Sequential substitutions in an antibody Fv against a bacterial DUF3237 domain-containing protein

An exposed phenylalanine in a glycine-rich loop is the most distinctive feature of this site. The loop belongs to the target, a bacterial DUF3237 domain-containing protein, and neighboring strands supply charged and nonpolar surface. The binder is an antibody Fv, with chains VH and VL. Nothing here has been measured at the bench: the structures and the outcomes alike are computed predictions.

Target sequence: MDTFELVEFVEPALGEGAYFGGTESQVLGVFETEGEAVADGRARWKAFQASGSTDVAWWIVRVPGEDLARWIADGSNATERVLDLTTNTLVEVH

Starting binder sequence: VH: EVQLVESGGDLVKPGGSLKLSCAASRFFIEVYGMSWVRQTPDKRLEWVATISYNGGRKYYPDSVKGRFTISRDNAKNTLYLQMSSLRSEDTAMYYCARESQEGLQYWGQGTSVTVSS VL: DVVMTQTPLSLPVSLGDQASISCRSSQSLVDRYGNNQLHWYLQKPGQSPKVLMYKASNRASGVSDRFSGSGSGTDFTLKISRVEAEDLGVYFCSQSNRFPLTFGAGTKLELK

Folding the sequences together gives this model.
């Protein structure tokens, strides 16, 4: 039975000097359903938007061990996208 | 598994231009930062360019700044490197790579660029 | 630029030997979060580089526990407890703490 992980990605804000900080990531939770993982991800995405942070952040939901995202929310441009299984591409949710 | 496949490498004359492509599979490039790294004939590795996950930030070393442009097409799941004003010291095997907290986690097989008169 | 200095440049071994490779940086690689932004890559003959260790001491996915990394700041070491034929190739250290990303010159691990 698959589980679903919510992963947060952060590109660190520029610091002193020329800073190359690569993408940092962490698993924020593992859930029994995709819907639960996405709901938690949306809550974090909304909280980030309200926070006024200058960091660059985005969230995905995936099955642990798979790199193919089922869902993505982008803190920078306030977009939400979901995997379309018929095209195998991420499409905007509206 | 994740795969990255570079193409477009060629023999070109100094001052010429070339556009490299990197086709990604089994992940969406819009989720990750992507980089180009080259390996020169003496086998040294040199970072060439990085583009952020959404394309909002692009980074280059001074050796290529103003001559090379990294870009991507998320619909085609493809990364590009536009090279212009090519010099003999740009001769190398060019790799694309996916960034992660593990550094450059996945690398392609490379495409060869030779700049020679 | 941060200069990465590897020693030795060539490391002849017999299978089963312990091997040790040094990487030194001209500046501290500790980032604002306390992580050492130092990574090790292995390039086997005829292949592209592959991440081996990240943030100094963490093994990348699928990497044997015969590999261990240590060090902090400017002085880092990669160790292989028992060299196997599949370990042969060129080892690169790389830093991602300061722009631009830079690599060491490589250490070739080869049979005696």
């Amino acid at each position: 039975m698959d589980t679903f992980e919510l992963v947060e990605f952060v590109e660190p804000a520029l610091g002193e000097g020329a800073y190359f900080g690569g993408t940092e990531s962490q698993v924020l939770g593992v859930f029994e359903t995709e819907g639960e993982a996405v709901a938690d991800g949306r809550a974090r995405w909304k909280a980030f938007q309200a926070s006024g942070s200058t960091d660059v952040a985005w969230w995905i939901v995936r099955v642990p061990g798979e790199d193919l995202a089922r869902w993505i929310a982008d803190g920078s441009n306030a977009t939400e996208r979901v995997l379309d299984l018929t095209t195998n591409t991420l499409v905007e949710v509206h | 598994e994740v795969q990255l496949v570079e193409s477009g490498g060629d023999l070109v004359k100094p001052g010429g231009s070339l556009k490299l492509s990197c086709a990604a599979s089994r992940f969406f490039i819009e989720v990750y930062g992507m980089s180009w790294v080259r390996q020169t004939p003496d086998k040294r590795l040199e970072w060439v360019a990085t583009i952020s996950y959404n394309g909002g930030r692009k980074y280059y070393p001074d050796s290529v700044k103003g001559r090379f442009t990294i870009s991507r097409d998320n619909a085609k799941n493809t990364l590009y490197l536009q090279m212009s004003s090519l010099r003999s010291e740009d001769t190398a095997m060019y790799y694309c790579a996916r960034e992660s907290q593990e550094g450059l986690q996945y690398w392609g097989q490379g495409t060869s660029v030779t700049v020679s008169s | 630029d941060v200069v990465m200095t590897q020693t030795p440049l060539s490391l002849p071994v017999s299978l089963g030997d312990q091997a040790s490779i040094s990487c030194r940086s001209s500046q501290s690689l500790v980032d604002r979060y306390g992580n050492n932004q130092l990574h090790w890559y292995l390039q086997k003959p005829g292949q592209s580089p592959k991440v081996l260790m990240y943030k100094a001491s963490n093994r990348a996915s699928g990497v044997s526990d015969r590999f261990s990394g240590s060090g902090s700041g400017t002085d880092f070491t990669l160790k292989i407890s028992r060299v196997e034929a599949e370990d042969l190739g060129v080892y690169f250290c790389s830093q991602s703490n300061r722009f631009p990303l830079t690599f060491g010159a490589g250490t070739k691990l080869e049979l005696k």

Numbering runs sequentially along each chain; residues marked VH or VL are the binder's. The phenylalanine is target Phe20. In the starting model VL Ser96, Phe99 and Leu101 rest against it, VH Arg98 pairs with target Asp67, and VL Lys55 pairs with target Glu24. Each variant below is compared with the running best, which changes only when a variant is favored.

1. The first variant combines VH Tyr32→Leu + VL Arg98→Ile. VH Tyr32 lies in CDR-H1, against target Phe9 and hydrogen-bonded to target Arg62; VL Arg98, in CDR-L3, only grazes the loop from Glu16 to Phe20. The pair is disfavored by the calculation, and the running best stands. Leu32 still meets Phe9 but loses Arg62, Ile98 finds no lasting contact, and the whole pose shifts. Leucine cannot hydrogen-bond through its side chain, which may explain part of the loss.

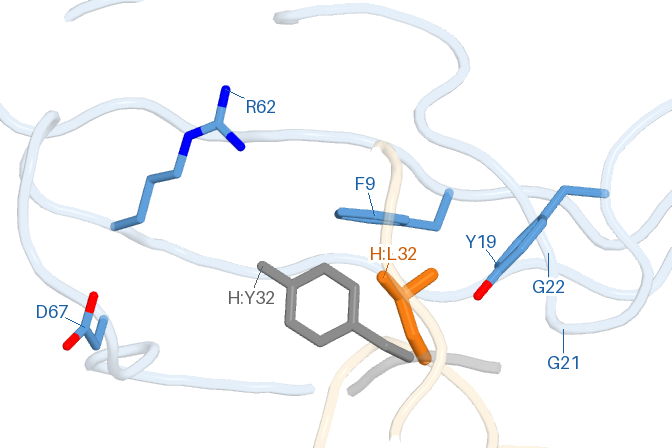
VH Tyr32→Leu near target Phe9, Arg62 and Asp67, with the old side chain gray, the new one orange and target residues blue. The close-ups each come from a single predicted structure, whose polar contacts are dashed; the text follows the consensus of the predictions, so the two can differ.

2. Here a single substitution is made in CDR-H1, VH Glu30→Arg. Glu30 forms a salt bridge with target Arg81 and also touches target Leu90. The calculation strongly disfavors the change, so Glu30 is kept. The model does not place Arg30 reliably, leaving no new contacts to read. The likely reason is charge: an arginine facing Arg81 replaces attraction with repulsion.

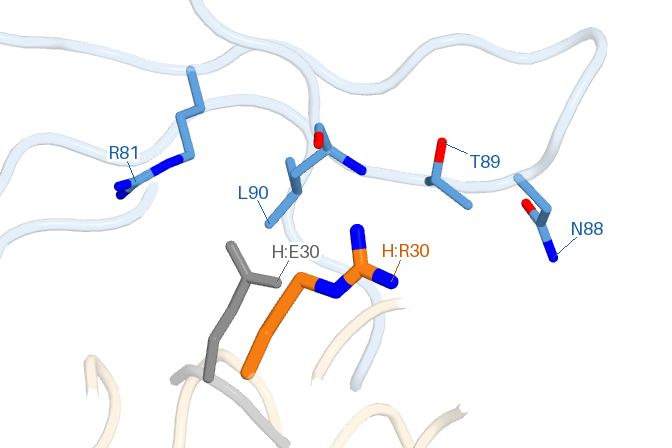
VH Glu30→Arg beside target Arg81, Thr89 and Leu90.

3. VH Phe28→Thr is also tested alone. Phe28, in CDR-H1, covers a broad patch of the target: Leu68, Ala69, Leu83, Asn88, Thr89 and Leu90. The variant is neither favored nor disfavored by the calculation, and Phe28 stays. Thr28 touches only Ala69 and Leu90, but its side chain hydrogen-bonds to the backbone of Ala69. Nearby, VH Glu30 moves from Leu90 to Ile72, and VH Tyr32 gains a hydrogen bond to Asp67. The new polar contacts perhaps offset the lost nonpolar packing.

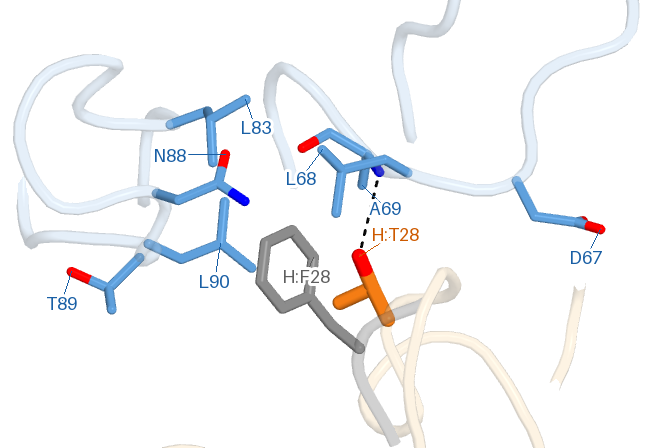
VH Phe28→Thr over target Leu68, Ala69, Leu83 and Leu90.

4. Three CDR loops change at once: VH Arg57→Tyr + VH Ser100→Arg + VL Phe99→His. Arg57 brushes target Glu11, Pro12, Leu14 and Val56; Ser100 brushes Thr23; VL Phe99 sits against Ala18, Tyr19 and Phe20. Together they are disfavored by the calculation, and none is carried forward. Tyr57 settles on Val56, Arg100 lies near the like-charged Arg62, and His99 keeps only Phe20. VH Tyr59 and VH Gln101 gain contacts with Phe20 and Ser25, evidently without compensating. Repulsion between Arg100 and Arg62 is one plausible cost, though the three effects cannot be separated.

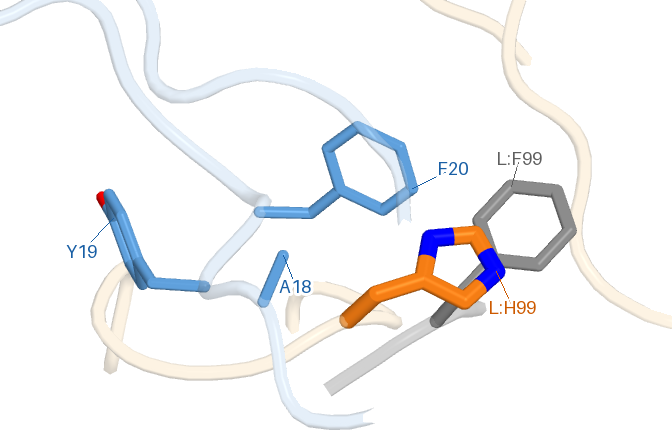
VL Phe99→His at target Ala18, Tyr19 and Phe20.

5. The next variant is VH Phe28→Tyr + VH Tyr53→Val + VH Gln101→Tyr. Phe28 covers the patch described above. Tyr53, in CDR-H2, rests on target Val56, Trp58 and Asp74 and hydrogen-bonds to Asp74 and Ser76; the Gln101 side chain, in CDR-H3, hydrogen-bonds to the backbone of Ser25. The calculation disfavors the combination, and the running best is unchanged. None of the three new side chains has a dependable position. One likely cost is that valine cannot replace the hydrogen bonds of Tyr53.

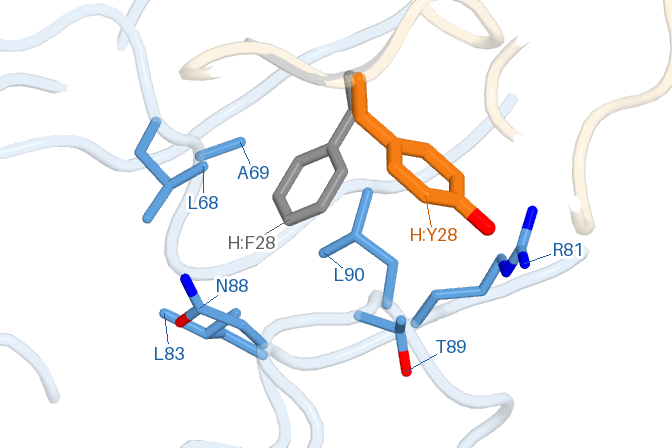
VH Phe28→Tyr, laid onto the earlier design's pose, near target Leu68, Ala69, Leu83 and Leu90.

6. VH Phe28→Trp + VH Glu30→Val + VL Arg98→Val follows. Phe28 and Glu30 retain their roles, on the nonpolar patch and at Arg81, while VL Arg98 makes only light contact between Glu16 and Phe20. This variant too is disfavored by the calculation, and all three original residues remain. The new side chains are too uncertainly placed to interpret, so the contacts give no explanation and no single substitution can be blamed.

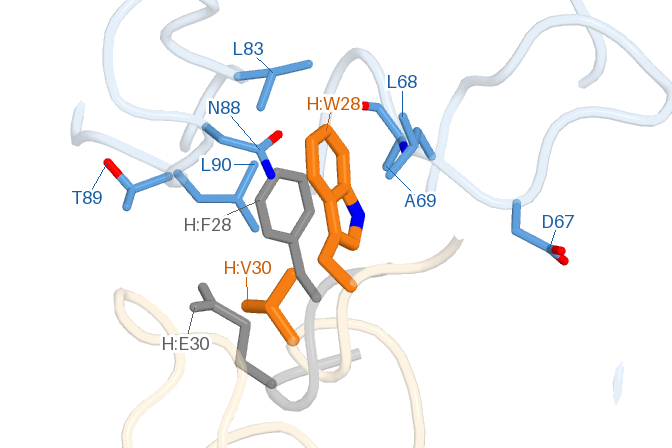
VH Phe28→Trp and VH Glu30→Val near target Leu68, Ala69, Leu83 and Leu90.

7. Attention moves to CDR-L1 with VL Arg32→Tyr + VL Gln37→Arg. Arg32 skims target Ala13, Leu14, Gly15 and Tyr19, and Gln37 skims Glu24. The pair is favored by the calculation, and both substitutions enter the running best. Tyr32 now rests on Leu14 and Phe20; Arg37 touches Phe20 and forms a salt bridge with Glu24, while VL Phe99 loses its contact with Phe20. The new attraction between Arg37 and acidic Glu24 is a likely contributor, though the pair is not split.

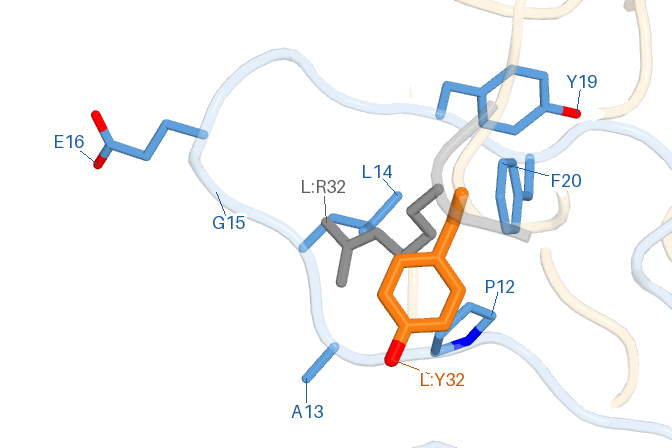
VL Arg32→Tyr near target Leu14, Tyr19 and Phe20.

8. VH Tyr32→Arg + VH Glu99→Tyr is built on that new background. Tyr32 now hydrogen-bonds to both target Arg62 and Asp67 as well as touching Phe9; Glu99, in CDR-H3, lightly meets Gly21 and Gly22. The calculation strongly disfavors this variant, and neither change is kept. Neither new side chain is placed with confidence. Bringing an arginine close to Arg62 may introduce repulsion, but the contribution of Tyr99 remains unknown.

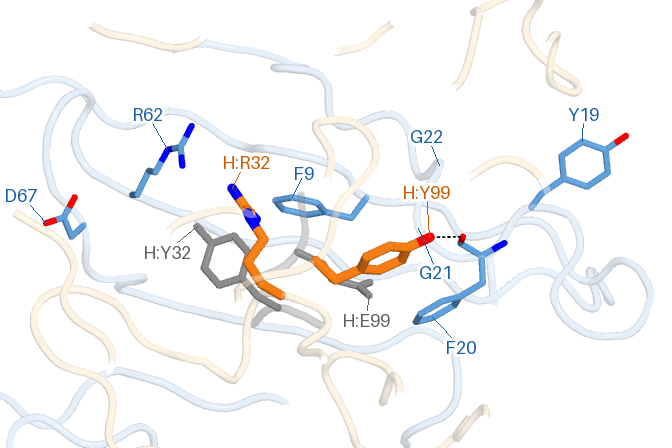
VH Tyr32→Arg and VH Glu99→Tyr near target Phe9, Gly21, Arg62 and Asp67.

9. VH Glu99→Ala + VL Arg98→Leu trims two charged side chains. Glu99 lightly meets target Gly21 and Gly22, and VL Arg98 lightly meets Gly17 and Tyr19. The result is disfavored by the calculation; both charged residues stay. Yet Ala99 packs against Gly21, Leu98 grazes Phe20, VH Gln101 reaches Thr23, and VL Phe99 and Leu101 both touch Phe20. The contacts therefore do not account for the loss.

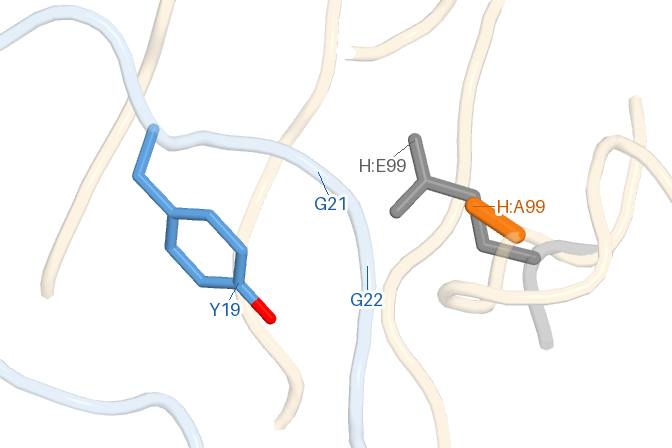
VH Glu99→Ala at target Tyr19, Gly21 and Gly22.

10. VH Tyr53→His stands alone, so its effect can be read directly. Tyr53 rests on target Val56, Trp58 and Asp74 and hydrogen-bonds to Asp74. The substitution is favored by the calculation, and His53 joins the running best. It gives up Val56 but keeps Trp58 and the hydrogen bond to Asp74. A smaller aromatic ring that remains polar probably suits this mixed surface of tryptophan and acid.

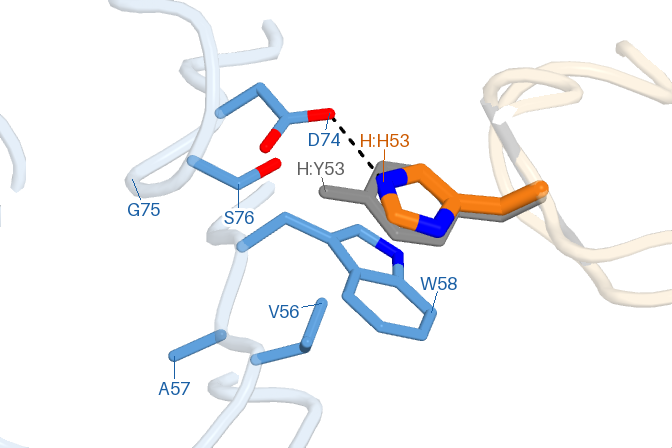
VH Tyr53→His near target Val56, Trp58 and Asp74.

11. VH Arg57→Ser + VH Arg98→Val removes two positive charges. In the running best, Arg57 forms a salt bridge with target Glu11 and Arg98 forms one with Asp67. Strongly disfavored by the calculation, the variant is set aside. Ser57 touches Phe20, but Val98 has no lasting contact, and VH Tyr32 loses both Phe9 and Arg62. Leaving Asp67 without its arginine partner is a likely cost, although Ser57 may share in it.

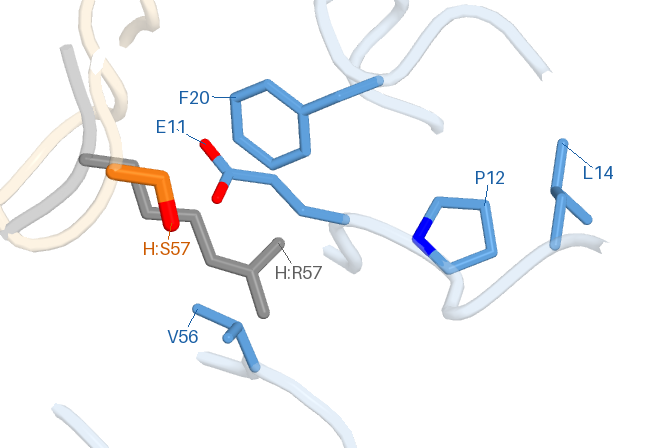
VH Arg57→Ser near target Glu11, Leu14, Phe20 and Val56.

12. VH Arg57→Ile + VH Tyr59→Lys returns to CDR-H2. Arg57 again pairs with target Glu11, while Tyr59 has no lasting contact. The calculation is indifferent to this variant, and the running best does not change. Neither Ile57 nor Lys59 holds a steady contact; VH Glu99 gains Gly21, and a backbone pairing between VL Ser96 and Gly21 disappears. The bridge to Glu11 may thus add little on balance, unless Lys59 masks its loss.

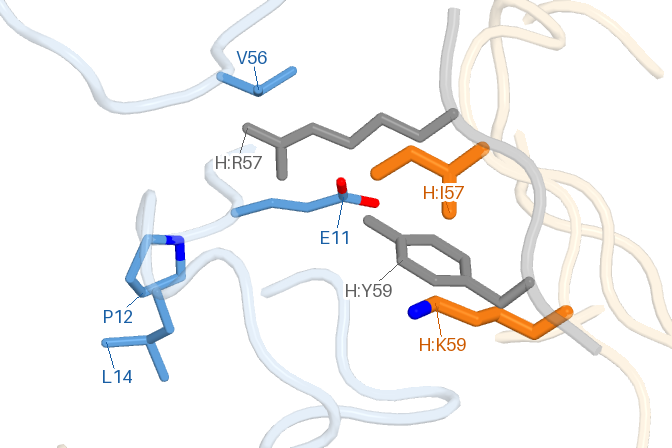
VH Arg57→Ile and VH Tyr59→Lys near target Glu11, Pro12, Leu14 and Val56.

13. Adjacent CDR-H3 residues change in VH Arg98→His + VH Glu99→Leu. Arg98 holds its salt bridge with target Asp67, and Glu99 packs on Gly22. The calculation disfavors the pair by a wide margin, and both originals are retained. His98 makes no steady contact, while Leu99 only skims the stretch from Phe20 to Thr23. VH Tyr106 gains a hydrogen bond to Asp67, but VH Tyr32 loses its own. Losing the firm charge pair at Asp67 is again a likely cost, not isolated from the change at 99.

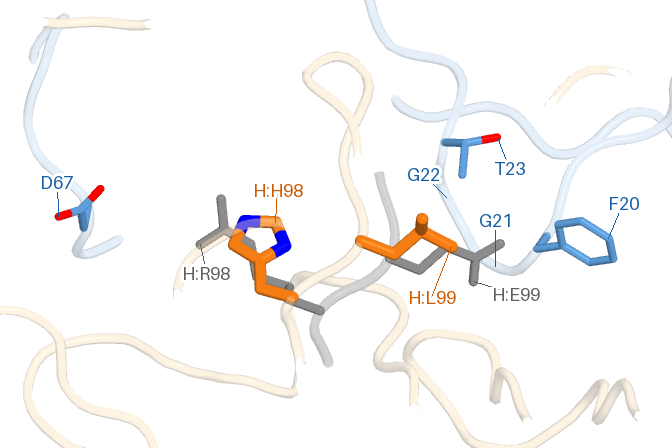
VH Arg98→His and VH Glu99→Leu near target Gly21, Gly22 and Asp67.

14. VH Phe28→Leu + VH Arg57→Ile + VL Tyr32→Lys spans both chains. Phe28 covers its wide patch, Arg57 pairs with target Glu11, and VL Tyr32 currently has no steady contact. The variant is disfavored by the calculation, leaving the running best in place. Leu28 keeps only Leu68 and Leu90, Ile57 grazes Leu14, and Lys32 forms a new salt bridge with target Asp55. The smaller nonpolar surface of leucine may contribute to the loss, but the other two changes obscure its share.

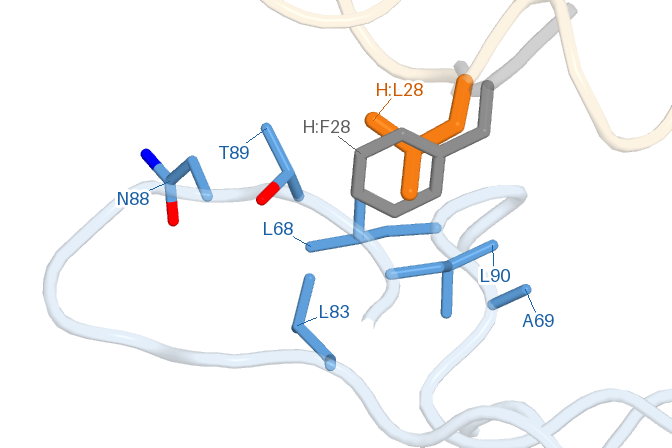
VH Phe28→Leu over target Leu68, Ala69, Leu83 and Leu90.

15. VH Glu30→Met + VH Thr50→Val makes two positions less polar. Glu30 has its salt bridge with target Arg81 and its contact with Leu90; Thr50, in CDR-H2, has no steady contact. The pair is favored by the calculation, and both substitutions are carried forward. Met30 packs across Ile72, Arg81 and Leu90, and Val50 reaches Phe20, as do VH Ser52, Arg57 and Tyr59. Added nonpolar contact plausibly outweighs the lost salt bridge, with the two contributions unresolved.

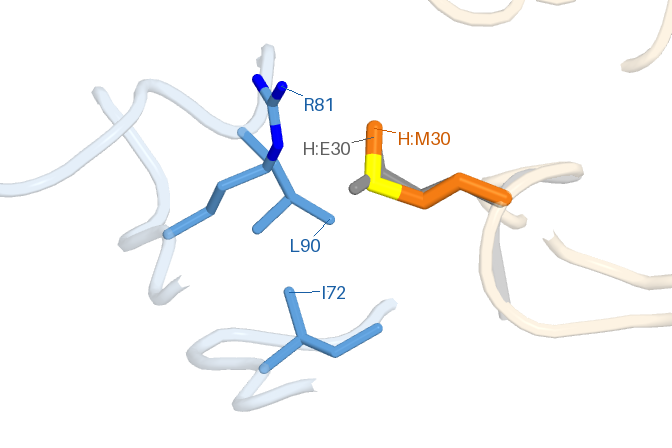
VH Glu30→Met near target Ile72, Arg81 and Leu90.

16. VH Gly33→Ala + VH Glu99→Asp + VH Gln101→Asp makes three small changes. Gly33 has no steady contact; Glu99 hydrogen-bonds to target Tyr19 and packs on Gly21; Gln101 pairs with Thr23 through the backbone, touches Glu24 and hydrogen-bonds to Ser25. The set is favored by the calculation, and all three substitutions are adopted. Ala33 touches Gly21, Asp99 keeps its hydrogen bond while also packing on Tyr19, and Asp101 keeps the backbone pairing despite lying near like-charged Glu24. Closer packing by these small side chains may help, but no one of them can be credited.

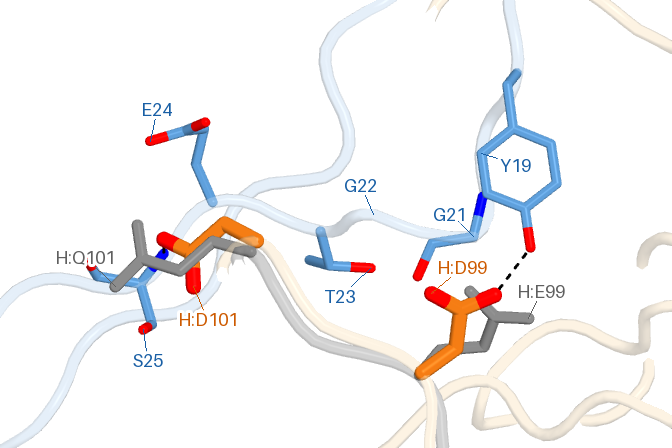
VH Glu99→Asp and VH Gln101→Asp near target Tyr19, Gly21, Thr23, Glu24 and Ser25.

The overall best is this last variant, carrying VL Arg32→Tyr and Gln37→Arg with VH Tyr53→His, Glu30→Met, Thr50→Val, Gly33→Ala, Glu99→Asp and Gln101→Asp. The calculation favors it strongly over the starting design.

Final binder sequence: VH: EVQLVESGGDLVKPGGSLKLSCAASRFFIMVYAMSWVRQTPDKRLEWVAVISHNGGRKYYPDSVKGRFTISRDNAKNTLYLQMSSLRSEDTAMYYCARDSDEGLQYWGQGTSVTVSS VL: DVVMTQTPLSLPVSLGDQASISCRSSQSLVDYYGNNRLHWYLQKPGQSPKVLMYKASNRASGVSDRFSGSGSGTDFTLKISRVEAEDLGVYFCSQSNRFPLTFGAGTKLELK

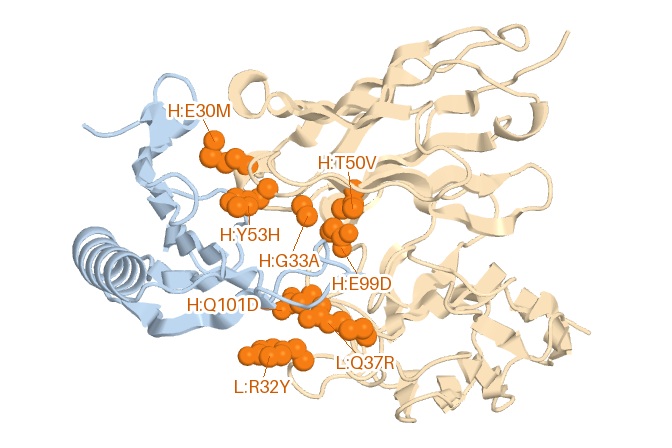
The whole final complex, with the target pale blue, the binder pale orange and the side chains that differ from the start shown as orange spheres.

What this target wants from a binder, as far as the predictions show, is nonpolar cover joined to well-placed charge. Around target Phe20 and Tyr19, they favor a small nonpolar residue at VH 50 and keep phenylalanine at VL 99. At VH 30, methionine is favored alongside Val50, whereas arginine facing target Arg81 is the clearest thing to avoid. VH 28 lies on a nonpolar patch where phenylalanine is retained, yet threonine alone does equally well.

For the charged and polar positions, arginine at VH 98 is the consistent choice opposite target Asp67: both variants that remove it are strongly disfavored, though each carries a second change. VL Arg37 and Lys55 suit acidic Glu24. Histidine at VH 53 is favored on its own beside Trp58 and Asp74, and tyrosine at VH 32 is kept for its mixed contacts with Phe9, Arg62 and Asp67. At VH 99, a short acid that reaches Tyr19 is favored in combination, while alanine, leucine and tyrosine appear only in disfavored variants. VH 57 seems more forgiving, since losing its bridge to Glu11 is neutral in one pairing. Sound designs would therefore preserve the Asp67 and Glu24 charge pairs, avoid placing positive charge against Arg81 or Arg62, and test combined substitutions singly before trusting any one of them.